Q: What chemical problem does this site on the acyl-CoA thioesterase from Sphingobacteriaceae pose?

A: A strand edge offers backbone hydrogen bonds, beside a helical surface that mixes nonpolar and polar side chains. A binder has to fit both without stranding polar groups away from water.

Q: Here is the target: MTQKDHLEDFKFRTPVEIRFIDLDAFRHVNNAIYLTYCEVARTKYWQEVIKWDWNLMGIIIASATIDYIKPLTLKDQLLIYVRTSKVGNKSFELAYILTSESQKGITIHAKAKTTCVCIDYNTNKTSLIPSDYKKTMEIETTGNVNKSS

And the starting binder, a 92-residue minibinder: SAFESAEEFVRARGLDPALFDPEKIESLLRRARERGENLDAAAIPSPDGSRVSVFIFLSDPDRPGRVHAHFVAMFRDPADAALLVEWLKAQQ

How do they meet?

A: The binder's fourth strand pairs with the target strand running from I61 to Y68, while binder I44 and F57 lean on the helical surface. Every structure here is computed, and each mutation's effect is inferred from a model's assessment of the interface, not measured. Each candidate is compared with the baseline, the best design so far.

Q: Suppose someone swaps R to S at position 66 of the binder. Is that an upgrade for binding?

A: No, a large predicted downgrade. R66, on the fourth strand, touches target T65 and forms a salt bridge with target D67. Serine is short and uncharged, so losing that bridge may be the cause, but the model finds no reliable placement for this candidate.

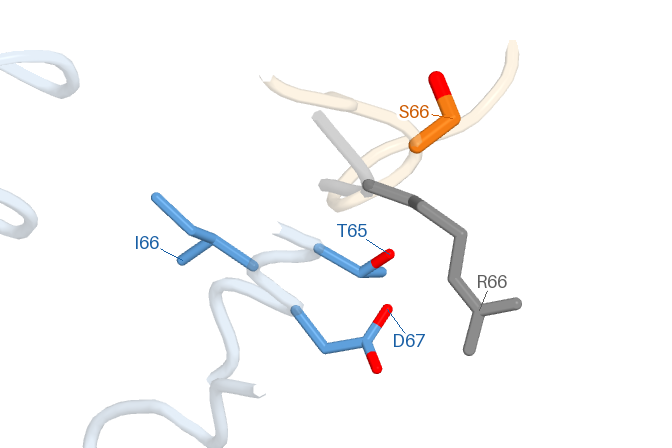
R to S at position 66, overlaid on the baseline pose, with the old side chain gray, the new one orange and target T65, I66 and D67 blue. Throughout, dashed lines are the polar contacts of just the one model drawn; the discussion ignores those that don't recur across predictions.

Q: Is binding gained or reduced with R to Y at position 66?

A: Sharply reduced, the model predicts. Tyrosine has more reach than serine, but its stiff, neutral ring cannot reproduce the salt bridge to target D67. The placement is again too uncertain to read new contacts.

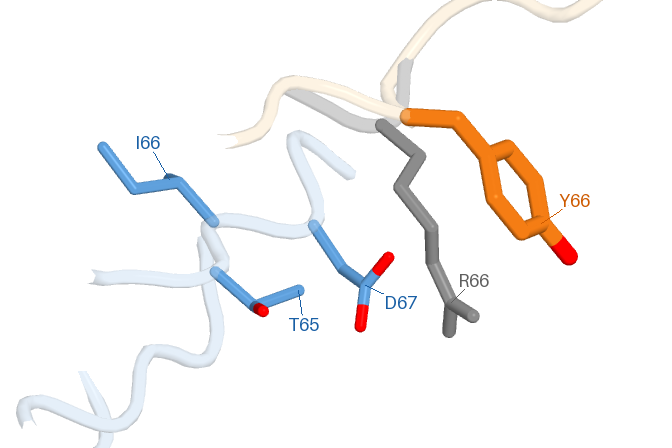
R to Y at position 66, overlaid on the baseline pose, beside target T65, I66 and D67.

Q: True or false: F to P at position 71 strengthens binding.

A: True, predicted binding improves, and this becomes the baseline. F71, on the fourth strand, touches target I60 and A62 and shares a backbone hydrogen bond with A62. Proline, which lacks a backbone NH, keeps only the nonpolar contact with A62. Binder L19 and F55 also leave target I119 and I61, respectively, while binder P45 gains a backbone hydrogen bond to target T36. The smaller residue may let the binder settle against the helix, though the contacts alone don't establish why it wins.

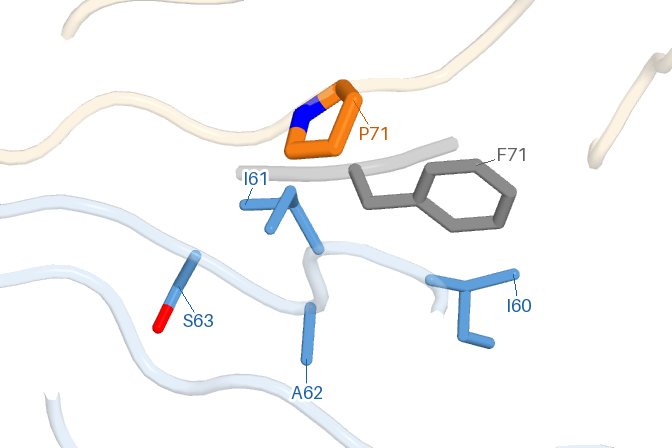
F to P at position 71, with target I60, I61, A62 and S63.

Q: Would R to I at position 66 be an upgrade?

A: No, a steep downgrade in the prediction. Isoleucine still touches target D67, but the salt bridge and the contact with target T65 are gone. A hydrocarbon offers a carboxylate no polar partner, so mere contact seems insufficient.

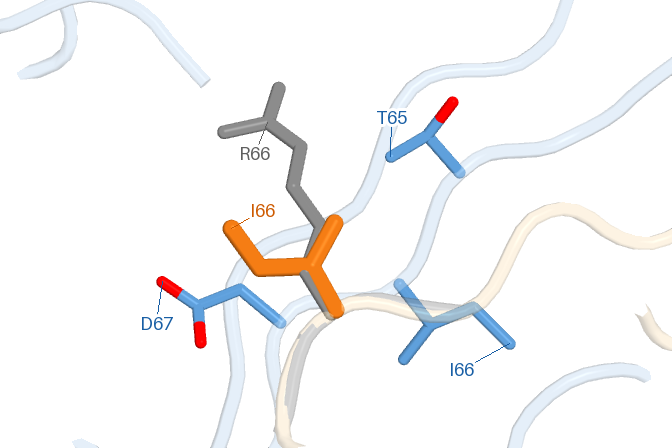
R to I at position 66, near target T65, I66 and D67.

Q: Is binding gained or reduced with A to G at position 42?

A: Reduced, as modelled. A42, on the binder's second strand, only grazes target A32, and glycine makes no consistent contact. So small a loss explains little; glycine's flexibility may also loosen the strand.

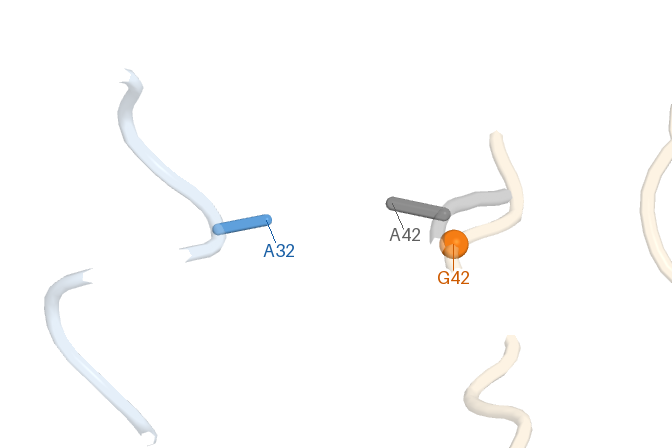
A to G at position 42, with target A32.

Q: True or false: K to V at position 24 strengthens binding.

A: False; predicted binding is essentially unchanged, and lysine stays. From the binder's second helix, K24 hydrogen-bonds to the backbone of target A62, whereas valine has no lasting contact. That bond appears dispensable, perhaps because water can replace it.

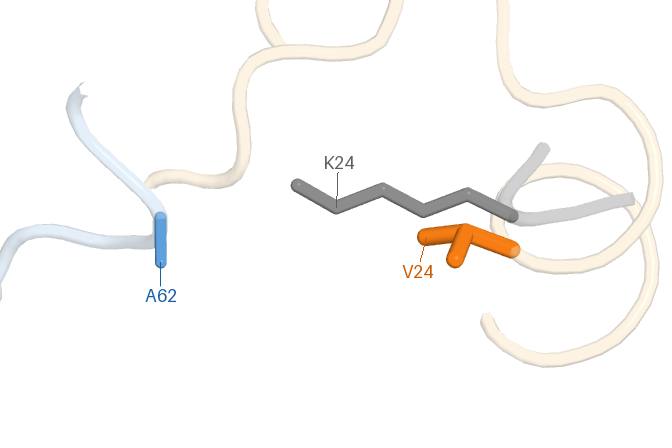
K to V at position 24, with target A62.

Q: Suppose A to S at position 69 goes in. An upgrade?

A: No, the model expects a large downgrade. This fourth-strand residue keeps its backbone hydrogen bond with target A64, so the contacts don't explain the drop. Possibly the hydroxyl lacks a partner in the nonpolar space near target L35.

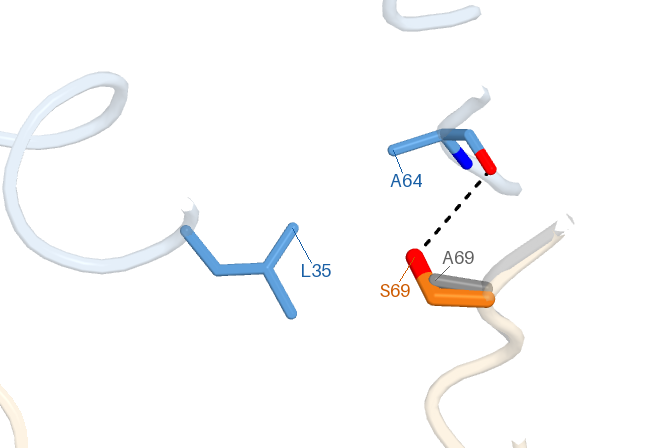
A to S at position 69, between target L35 and A64.

Q: Is binding gained or reduced with A to G at position 69?

A: The prediction is reduced binding. The backbone bond with target A64 survives, but the binder shifts. Binder I44 trades target A32 for E39, binder P47 meets target W46 and W54, and the hydrogen bonds from binder K24 and P45 disappear. Alanine's methyl may help hold the strand in place.

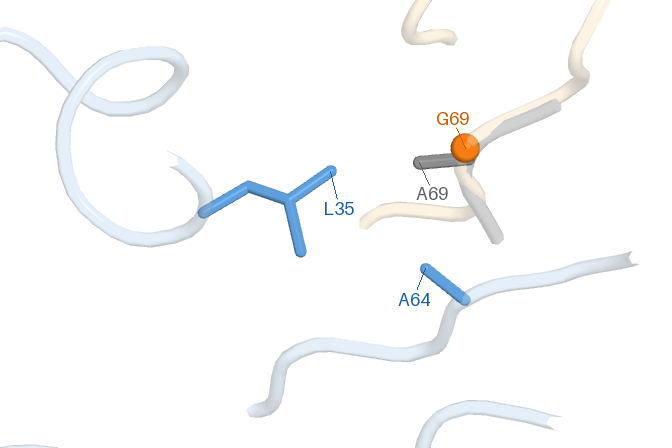
A to G at position 69, with target L35 and A64.

Q: True or false: G to N at position 65 strengthens binding.

A: True, computed binding improves, and N65 joins P71 in the baseline. This residue lies in the loop entering the fourth strand and makes a backbone hydrogen bond with target Y68 both before and after. No new contact explains the gain. Asparagine tolerates many turn shapes that glycine adopts while being less flexible, so it may steady the loop.

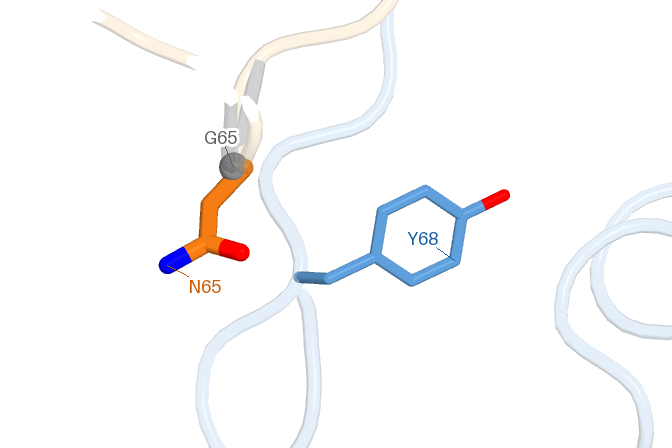
G to N at position 65, beside target Y68.

Q: Is I to L at position 44 an upgrade?

A: No, more of a wash in the model, so the baseline stands. Both side chains reach from the second strand to target A32 and L35. Binder N65 gains contact with target Y68, but binder P45 loses target I33 and its hydrogen bond to T36, and binder P47 also leaves T36. Leucine seems to preserve the essential nonpolar contact.

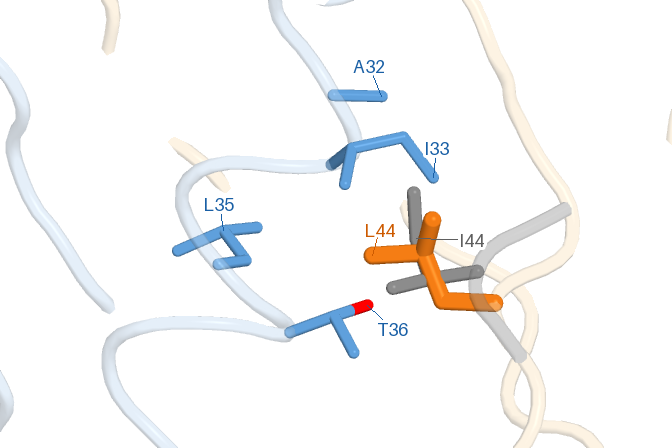
I to L at position 44, facing target A32, I33, L35 and T36.

Q: Is binding gained or reduced with R to H at position 66?

A: Neither; the prediction is about level, and arginine stays. Histidine still touches target D67 and replaces the salt bridge with a hydrogen bond. This suggests that a well-placed donor can suffice without a full charge. The hydroxyls of serine and tyrosine, tried on an earlier baseline, may simply have the wrong geometry.

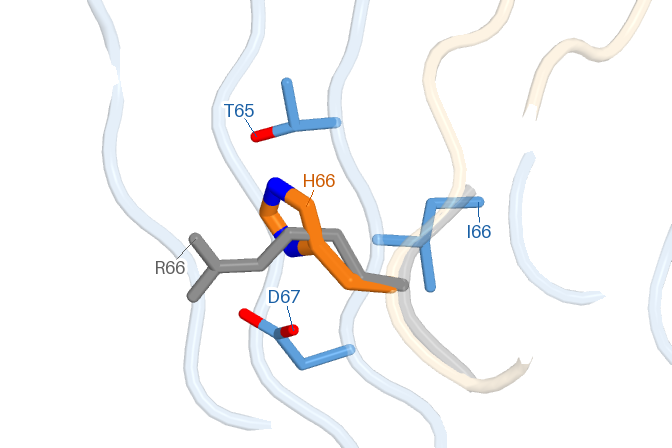
R to H at position 66, with target T65, I66 and D67.

Q: True or false: I to D at position 44 strengthens binding.

A: False; modelled binding gets much weaker. Aspartate leaves target A32 and L35, touching target E39 and forming a salt bridge with target R42 as the binder shifts. Binder L19, P45 and P47 find new partners, but K24 and P45 lose their hydrogen bonds. The new bridge apparently cannot repay the loss of the nonpolar fit.

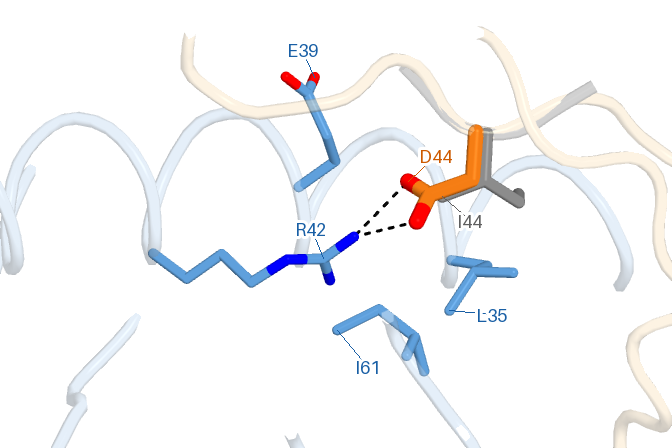
I to D at position 44, with the old binder overlaid on the new pose, near target L35, E39, R42 and I61.

Q: Suppose someone tries H to F at position 68. Would that be an upgrade?

A: No, a major predicted downgrade. Either ring touches target T65 from the fourth strand, but with phenylalanine, binder P45 loses target I33 and binder P47 loses target T36. The larger, nonpolar ring may disturb the seating, though the local contact offers no explanation.

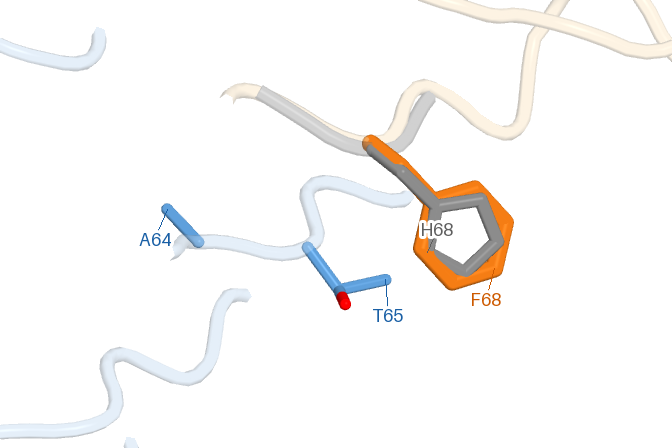
H to F at position 68, beside target A64 and T65.

Q: Is binding gained or reduced with P to G at position 47?

A: Reduced, according to the model. This loop proline rests against target T36, E39 and V40. Glycine gives that up for a backbone hydrogen bond to E39, while binder N65 gains contact with target Y68. The ring's surface and rigidity are probably worth more.

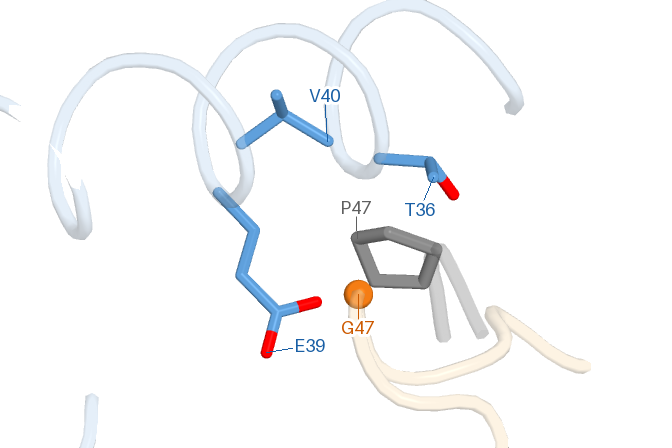
P to G at position 47, against target T36, E39 and V40.

Q: True or false: I to E at position 44 strengthens binding.

A: False; binding is expected to be far weaker. Glutamate abandons target A32 and L35 and lies near the like charge of target E39. The binder shifts, with L19 reaching target N124 and P47 reaching target W46 and W54, and the K24 and P45 hydrogen bonds again vanish. Repulsion may add to the problem both acids share, a charge where the target seems to want hydrocarbon.

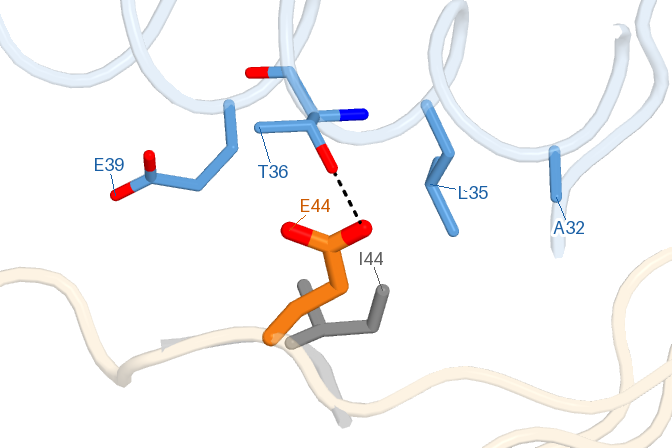
I to E at position 44, with the old binder overlaid on the new pose, near target A32, L35, T36 and E39.

Q: Would A to V at position 69 be an upgrade?

A: No, a predicted downgrade. Valine keeps the backbone bond and adds contacts with target L35, A64 and I66, and binder R66 touches target T65. Yet binder P45 loses target I33 and its hydrogen bond to T36. The extra bulk may prop the binder off the helix. Taken with serine and glycine, this points to a spot sized for a methyl group.

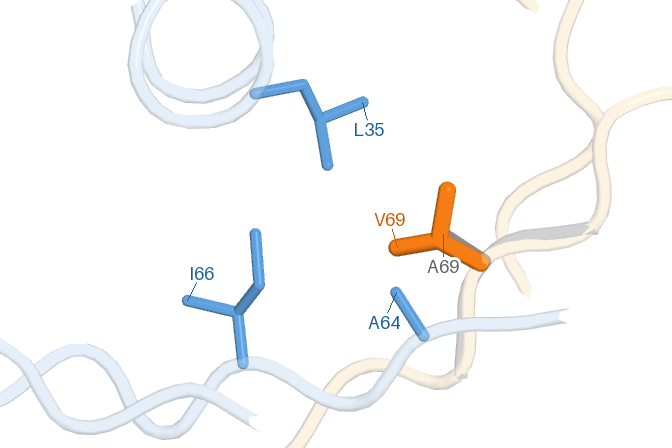
A to V at position 69, among target L35, A64 and I66.

Q: Is binding gained or reduced with I to V at position 44?

A: Gained, the model predicts, and this becomes the baseline. Valine keeps target L35 and exchanges A32 for T36. It remains nonpolar and well suited to a strand, and being smaller than isoleucine or leucine, it may sit more snugly against the helix.

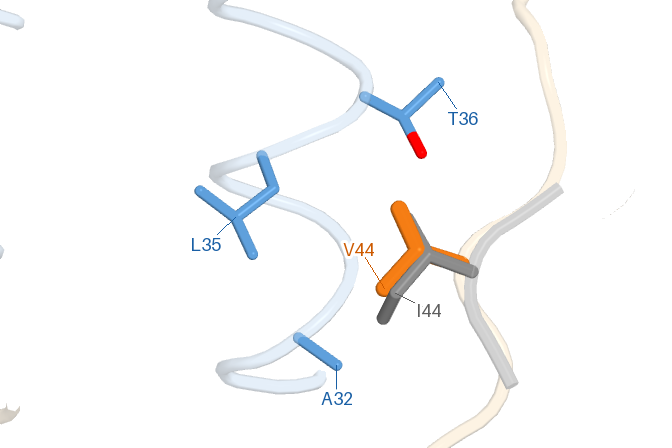
I to V at position 44, facing target A32, L35 and T36.

Q: Which design is best overall?

A: The one combining F to P at position 71, G to N at position 65 and I to V at position 44. Its interface is confidently modelled and predicted to be far better than the starting one.

Its sequence is: SAFESAEEFVRARGLDPALFDPEKIESLLRRARERGENLDAAAVPSPDGSRVSVFIFLSDPDRPNRVHAHPVAMFRDPADAALLVEWLKAQQ

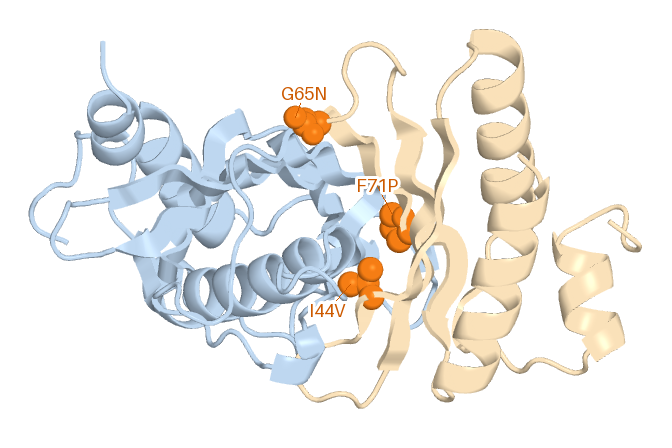
The whole final complex, with the target pale blue, the binder pale orange and the side chains that differ from the start as orange spheres.

Q: What does this target want from a binder?

A: The predictions favor strand pairing, with binder N65, V67 and A69 bonded to the backbone of target Y68, I66 and A64, respectively. Along that edge, they prefer asparagine over glycine at binder position 65, arginine or histidine at 66 to engage target D67, histidine at 68, alanine at 69 and proline over phenylalanine at 71.

Against the helix, they favor compact nonpolar residues: binder V44 on target L35 and T36, and binder P47 on target T36, E39 and V40. Binder P45 adds a backbone bond to T36, and binder F55 and F57 cover L35, though these three go unmutated.

They argue against acids at binder position 44, glycine at 42 or 47, serine, tyrosine or isoleucine at 66, phenylalanine at 68, and a smaller, larger or more polar residue at 69.